# Reading an Arginine-Rich Surface: A Nanobody Tutorial

How does a small binder hold a surface that is greasy in the middle and positively charged around it? That is the problem posed here by a bacterial DUF5615 domain-containing protein. Small, oily side chains offer little to grip, while the nearby arginines call for acids or for flat, greasy partners.

The binder is a nanobody, which reaches the target mostly through its CDR loops. Nothing here was measured in a laboratory: the structures are computed, and each effect is called from how favorable the modelled interface looks. Whether any of these designs really binds is unknown.

Target sequence: MRIKLDENLGARGAVILRAGGCDVATVVEEDVCSASDEALIAVCRAEGRTLVSLDKDFTSILRFPPARYTGIVVLRLREPVRLEAIENALHRFLAASTATNLAGKLWIIDAHRIREFEGPESQ

Starting nanobody sequence: QVQLQESGGGLVQAGSSLRLACAATGSISSNFAAGWYRQAPGKQRGMVAIIYSNGNAAYADSVKGRFTISRDNAKNTVYLQMNSLKPEDTATYYCHAEEVRRRGGDLDFPDYWGQGTQVTVSS

Backbone model:
């Protein structure tokens, strides 16, 4: 699975995802850290990458209809966000994604489950 | 009902090897991640190794190169080969398994823990 990892998830997140078999590009490595949300997700679409982010704005299906993208994953973690919570959520993401194509889907991952949305225009 | 049974713990000298096994019984799906966690007295439980349903594995930095996780899907059993054991590896080792289940539009992660097996490494 090809991933774009948001800056807030750090180098540890990239290590975990790569060990789980993902092709990871980070916003730090691509020098897009200051980009707007719209610019970042446009880069993800152009590169055919699933976005993995802590930014809850990406859960807006009106701004970011899931059908337009290669997958949107938002980690909805309790603040203050601790490193172990990020690591646990990423391990859960890897476990779930081995059997699931995320193209056109939004995943909201919390401590208990993944909620899956496809948006209103599954085209 | 899924039950996890650990075996293979014991008291060994530093530099020795041990192999832990975790057998899952009951109605567990083939789409599960499994792993080993350990807890020394007075410390929080920490991840040692995780193996995903696709066979990819992740390790804690403290055990990389010394420990190898593997799985035998025919026996629903997960193994931890522990080489070059150090006194710092002394802990109770817990098996953990996490299924990925679709429930309507959501993914659930029913999880299961073994009761633990003691590993003691003497200097």

Numbering runs sequentially along each chain, not by an antibody scheme. Each trial changes the current lead, which is replaced only when a variant is predicted to do better.

## A33L with F109L

In the starting binder, A33 in CDR1 only grazes target A95. F109 in CDR3 does far more, packing against target R92, A96, R113 and I114. Both become leucine. Up, down or flat: where does predicted binding go?

Down, so the starting design remains the current lead. The model gives no reliable placement for either leucine. Leucine lacks phenylalanine's broad aromatic face, which may cost packing at 109, but the pair can't be separated.

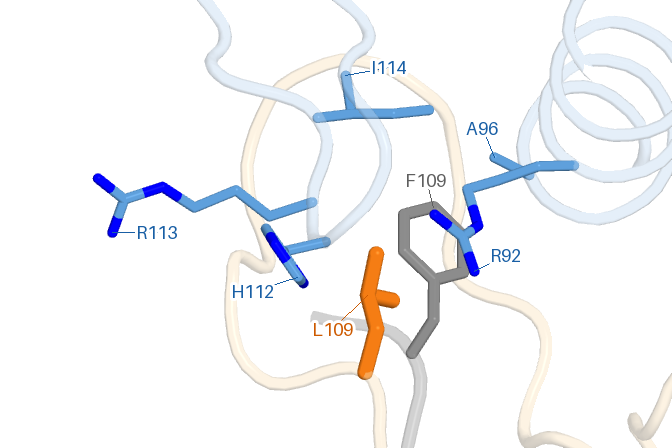
Close-up of F109L laid onto the earlier design's pose, with the old side chain gray, the new one orange and target residues R92, A96, H112, R113 and I114 blue. Throughout, dashed lines are the polar contacts of just the one model drawn; only those that persist from model to model count as bonds in the text.

## Y52I with D106Q

Binder Y52, in CDR2, hydrogen-bonds to target H91 and packs on L94 and A95. Binder D106, in CDR3, forms a salt bridge with target R113 and packs on R115. Would the Y52I and D106Q variant bind the target better or worse than the current lead?

Worse, by the prediction, and the lead stays. No new contacts can be read with confidence. Glutamine is neutral, so it can't replace the acid's charge pairing with R113; that may contribute, alongside whatever Y52I does.

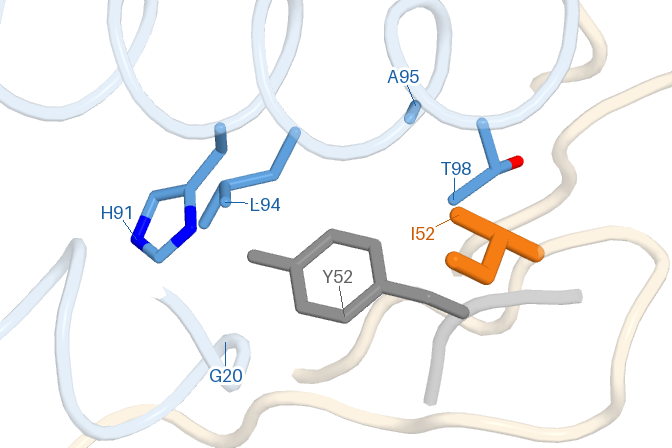
Close-up of Y52I with target residues G20, H91, L94, A95 and T98.

## Y52M

The same tyrosine now changes alone, to methionine. At stake are its hydrogen bond to target H91 and its packing on L94 and A95. What is the expected effect on binding?

It is expected to diminish binding, and the lead is unchanged. The variant's pose is too uncertain to interpret, but here the substitution stands alone. Methionine is greasy yet has no hydroxyl, so losing the bond to H91 is a plausible cost in this version of the binder.

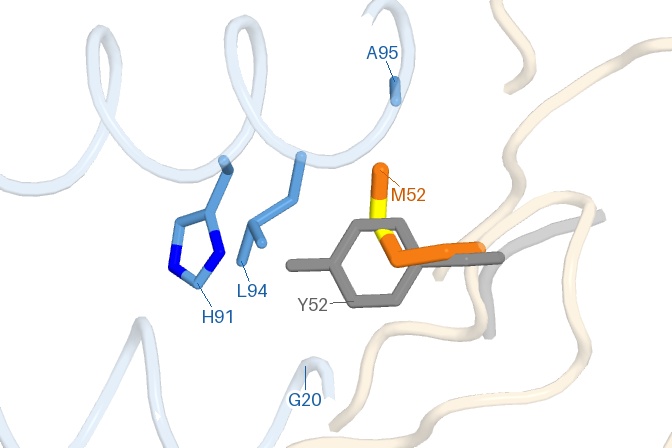
Close-up of Y52M laid onto the earlier design's pose, with target residues G20, H91, L94 and A95.

## S53G, E98D and D108E

Binder S53 hydrogen-bonds to target T98, E98 forms a salt bridge with R92, and D108 lies only lightly against R113. This trial removes one side chain, shortens one acid and lengthens another. Does predicted binding go up, down or stay flat?

Down, and the lead holds. The new contacts can't be trusted. Aspartate is shorter than glutamate, so its reach towards R92 may suffer, though any of the three substitutions could be responsible.

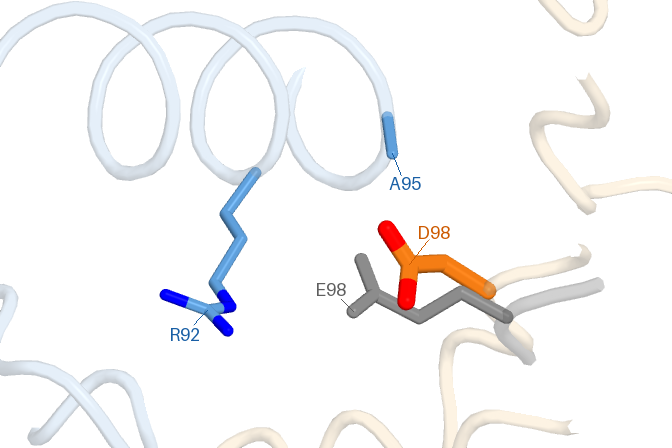
Close-up of E98D with target residues R92 and A95.

## D108Y

Binder D108, in CDR3, makes only light contact with target R113 despite their opposite charges. Tyrosine swaps that charge for a large aromatic ring with a hydroxyl. Is this variant predicted to bind better or worse than the current lead?

Better, and D108Y is carried forward. Y108 now hydrogen-bonds to R113 and packs on it. The likely reason is that tyrosine offers arginine both a flat surface and a polar group.

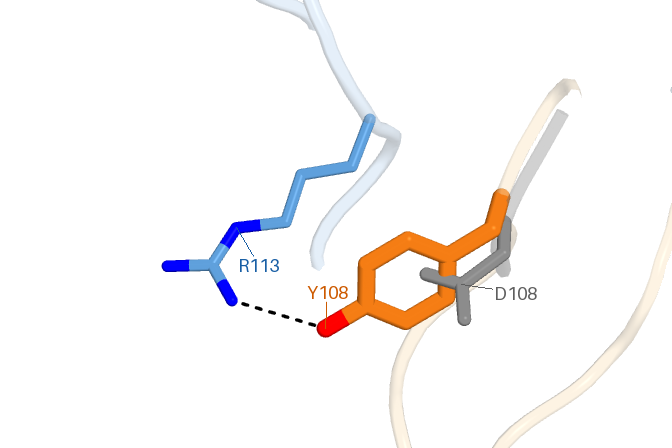
Close-up of D108Y with target residue R113.

## A58D with E98L

Binder A58, in CDR2, just brushes target A19, while E98 holds its salt bridge with R92. One substitution adds an acid and the other removes one. In short, what should they do to binding?

They are expected to enhance it, by a large margin, and both join the lead. D58 forms a salt bridge with target R12 and packs on A19; L98 packs on R92 in place of the salt bridge. Binder Y52 also gains packing on G20. The new charge pair with R12 is a plausible source of the gain, but the trial doesn't isolate it.

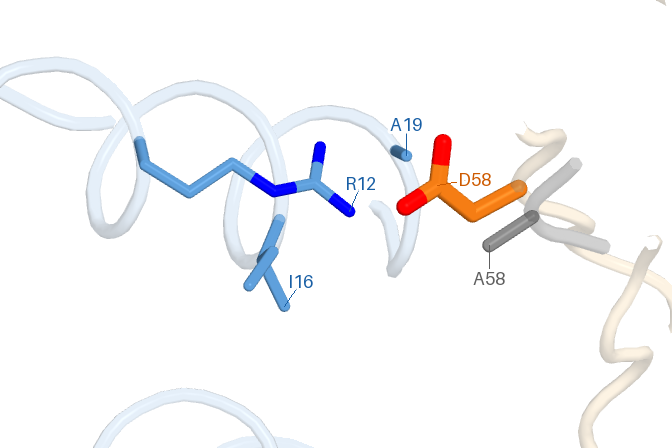
Close-up of A58D with target residues R12, I16 and A19.

## Y52L, S53L and R102Y

In the new lead, Y52 packs on target G20 and L94, S53 hydrogen-bonds to T98, and R102 forms a salt bridge with E116. Up, down or flat after all three change?

Down, steeply, in the prediction; the lead stays. No dependable pose shows what replaces the old contacts. Tyrosine carries no positive charge to pair with E116, which may matter, but the blame can't be divided among the three.

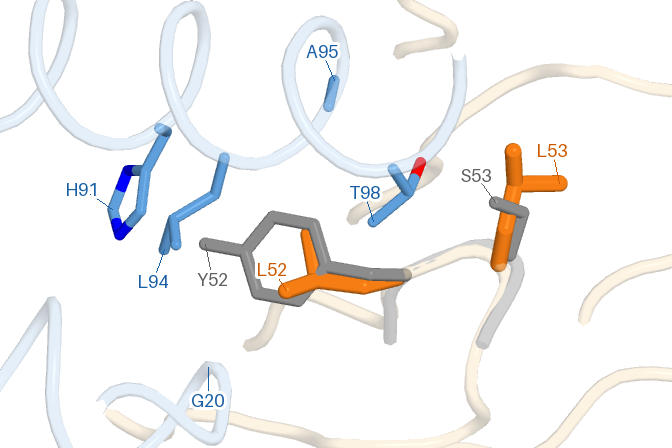
Close-up of Y52L and S53L with target residues G20, H91, L94, A95 and T98.

## Y52A with F109Y

Y52 still packs on target G20 and L94, and F109 on R92, A96, R113 and I114. Alanine cuts the first side chain short, while tyrosine adds a hydroxyl to the second. Would this pair bind better or worse than the current lead?

Much worse, according to the model, so neither is kept. The variant's contacts are unresolved. Alanine has little surface left for packing on L94, a likely cost, though F109Y may share in it.

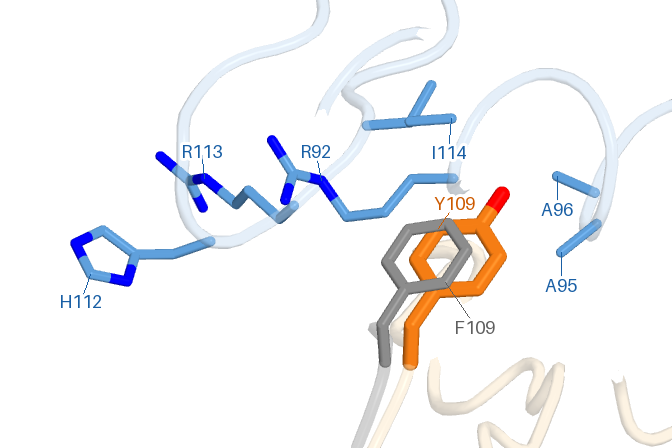
Close-up of F109Y laid onto the earlier design's pose, with target residues R92, A95, A96, H112, R113 and I114.

## Y52S with D106L

Serine replaces the packing tyrosine at 52. At 106, leucine replaces the aspartate that forms a salt bridge with target R113 and packs on R115. What is the expected effect on binding?

A large loss is expected, and the lead is retained. The model commits to no clear arrangement. Serine is small and polar, a poor stand-in for packing on L94, but D106L changes at the same time.

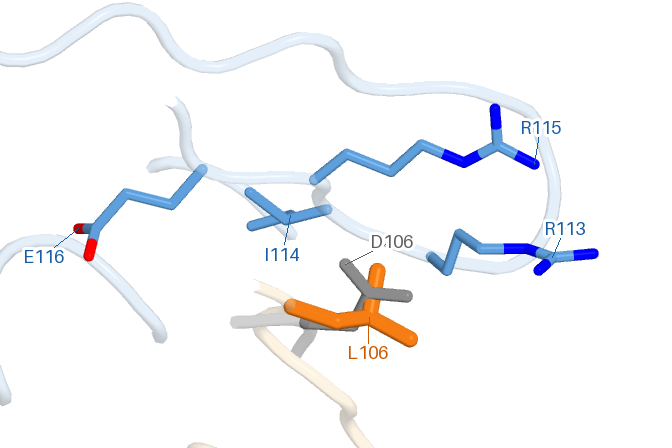
Close-up of D106L with target residues R113, I114, R115 and E116.

## F32R

Binder F32, in CDR1, has no lasting contact with the target. Arginine is long enough to explore the surface nearby. Does predicted binding rise, fall or stay flat?

Flat, so the substitution isn't adopted. R32 packs on target A95, binder N54 gains a side-chain hydrogen bond to the backbone of G20, and D106 packs on R113. These contacts alone don't explain the lack of gain; a positive charge near an arginine-rich surface may offset them.

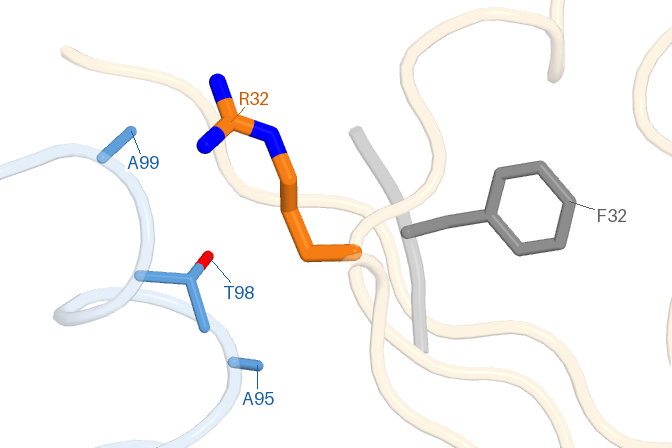
Close-up of F32R with target residues A95, T98 and A99.

## L98P

Binder L98 packs on target R92. Proline is also nonpolar, but its ring restricts the backbone. Is the variant predicted to be better or worse than the current lead?

Far worse, and leucine stays. No convincing placement emerges for P98. Since nothing else changes, the predicted loss belongs to this substitution, and proline's rigidity within the CDR3 loop is a reasonable suspect.

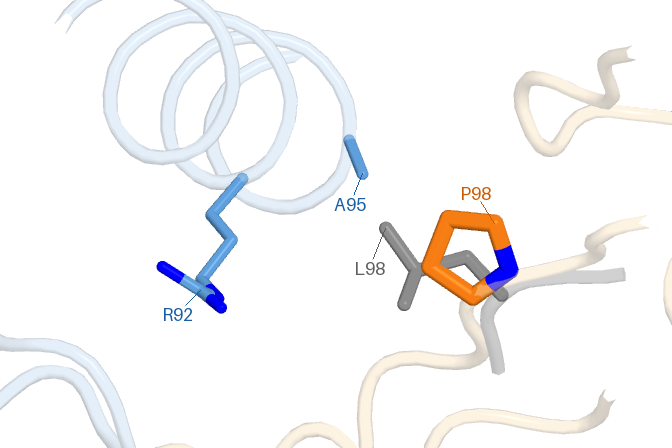
Close-up of L98P with target residues R92 and A95.

## Y52L with R103I

Leucine returns at 52, where tyrosine packs on target G20 and L94. Its partner this time is R103I, at a CDR3 position with no steady target contact. What is the short answer on expected binding?

Binding is expected to improve, and both substitutions are carried forward. L52 keeps L94 but not G20, and I103 still touches nothing steadily. Binder D58 gains a hydrogen bond to H91 but loses its packing on A19, and S53 loses its bond to T98. Leucine plausibly suits greasy L94, though R103I may also contribute.

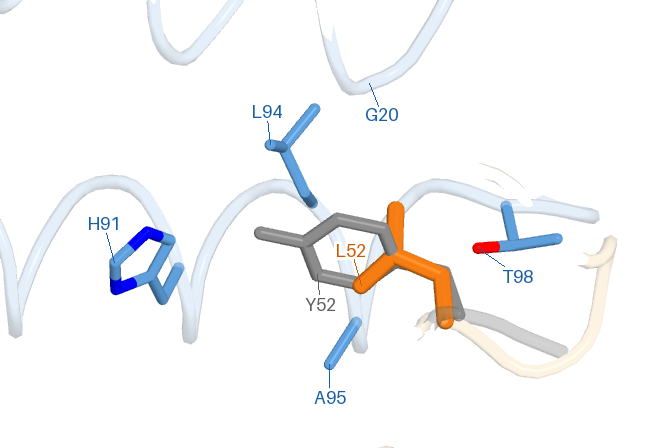
Close-up of Y52L with target residues G20, H91, L94, A95 and T98.

## N56Y

The side chain of binder N56, in CDR2, hydrogen-bonds to the backbone of target G20 and packs on the same residue. Tyrosine brings a much larger surface. Up, down or flat?

Down, and by a lot; N56 stays. Y56 packs on A19, G20 and G21, yet the hydrogen bond is gone. Wider packing apparently doesn't compensate for losing the compact amide.

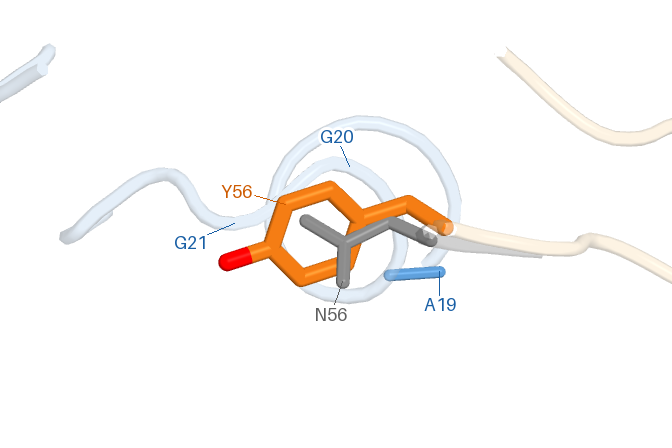
Close-up of N56Y with target residues A19, G20 and G21.

## I50L, L98F and D106S

Binder I50 packs on target H91 and L98 on R92. D106 packs on R113 and R115 and has a salt bridge with R113. Would changing all three give a better or worse binder than the current lead?

A better one, the model predicts, and all three are carried forward. L50 stays packed on H91, F98 covers both R92 and A95, and S106 only skims R113, I114 and R115. Phenylalanine's broader surface may outweigh the lost salt bridge, but the gain can't be assigned to one substitution.

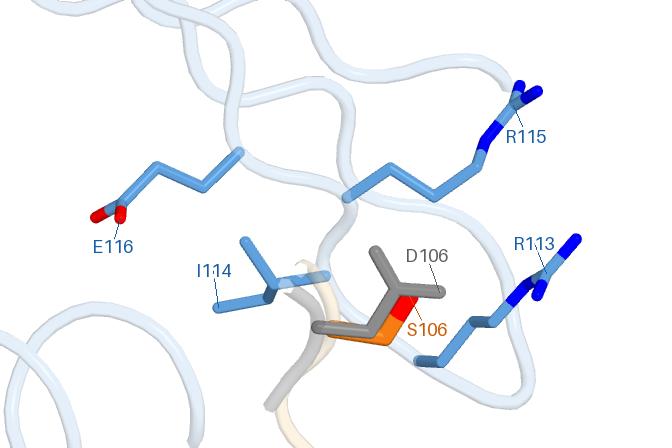
Close-up of D106S with target residues R113, I114, R115 and E116.

## L107Y

Binder L107, in CDR3, packs on target W107 and I114, and its backbone hydrogen-bonds to the backbone of I114. Tyrosine would put an aromatic ring here. What effect on binding is expected?

No real effect, so L107 remains. Y107 keeps all of those contacts and adds packing on A96. The position seems to accept either greasy or aromatic bulk, and the contacts don't show why the extra packing brings no gain.

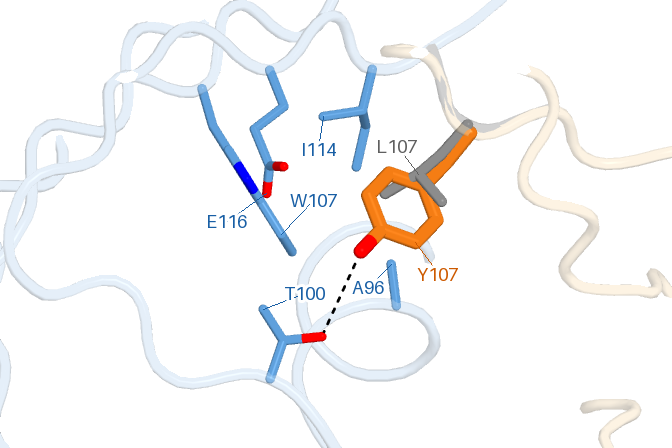
Close-up of L107Y with target residues A96, T100, W107, I114 and E116.

## A57T, D58N and F109L

Binder A57 grazes target A19. D58 has its salt bridge with R12 and hydrogen bond to H91, and F109 packs on R92, A96, R113 and I114. With all three replaced, does predicted binding go up, down or nowhere?

Down, sharply, and the lead is kept. T57 still only grazes A19. N58 packs on A19 but loses both polar contacts, and L109 loses R113. Elsewhere, L52 trades A95 for T98, S53 regains its bond to T98, V100 lets go of A95, and R102 sits near like-charged K105. Neutral asparagine can't form the salt bridge with R12, a likely part of the loss.

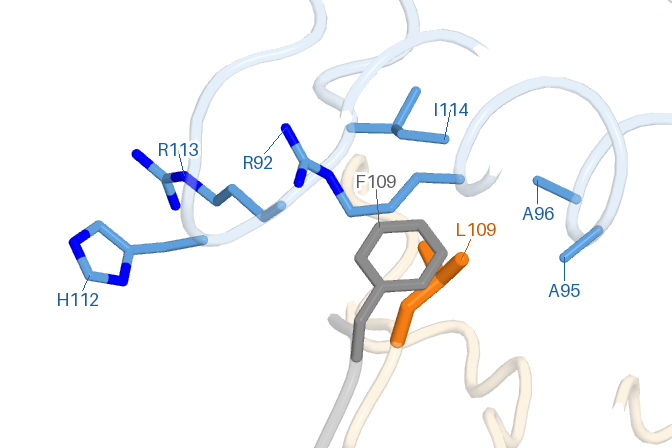
Close-up of F109L with target residues R92, A95, A96, H112, R113 and I114.

## N56V, D58S and V100P

N56 holds the backbone of target G20, D58 engages R12 and H91, and V100 packs on A95 and A96. Is the variant with valine, serine and proline predicted to be better or worse than the current lead?

Far worse, and none is adopted. The model offers no trustworthy new contacts. Serine has no charge to pair with R12, which may explain part of the drop, but the three changes remain entangled.

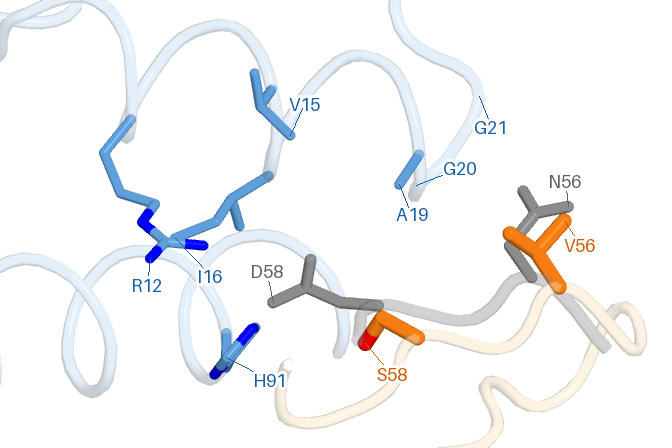
Close-up of D58S and N56V with target residues R12, V15, I16, A19, G20, G21 and H91.

## The design that leads at the end

The best design overall is the lead formed by I50L, L98F and D106S, on top of the earlier gains. It is predicted to bind far better than the starting nanobody.

Final nanobody sequence: QVQLQESGGGLVQAGSSLRLACAATGSISSNFAAGWYRQAPGKQRGMVALILSNGNADYADSVKGRFTISRDNAKNTVYLQMNSLKPEDTATYYCHAFEVRRIGGSLYFPDYWGQGTQVTVSS

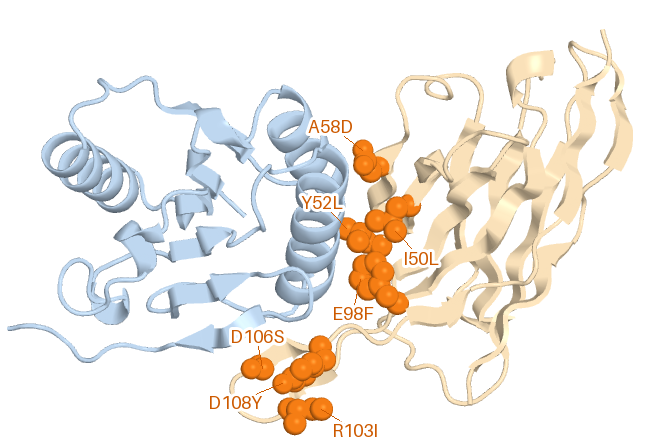
The whole final complex, with the target pale blue, the binder pale orange and the side chains that differ from the start shown as orange spheres.

## What this target wants from a binder

In CDR2, the predictions favor an acid at 58, facing target R12 and H91; asparagine and serine both appear in losing combinations. Position 56 wants a compact amide that can hydrogen-bond to the backbone of G20. Tyrosine fails there on its own, and valine fails in company. At 52, leucine suits L94 and A95 in the final setting, although it also appears in a losing group. At 50, leucine packs on H91.

In CDR3, a greasy side chain at 98 works against R92, with phenylalanine also reaching A95; proline is the one to avoid. Tyrosine at 108 suits R113, the clearest single gain. Phenylalanine at 109 spans R92, A96, R113 and I114, and every combination replacing it does worse, though never in isolation. Position 107 takes leucine or tyrosine against W107 and I114.

Some lessons are looser. Valine at 100 packs on A95 and A96, and arginine at 102 pairs with E116, but each was replaced only within a losing group. Serine at 106 appears in the final design despite giving up a salt bridge, so not every charge pair is essential.

Overall, the predictions favor an acid near R12, flat or greasy side chains over R92 and R113, and close packing on the alanines. They disfavor bulk at 56, proline at 98 and the loss of the acid at 58, the last with some doubt because other changes always came with it.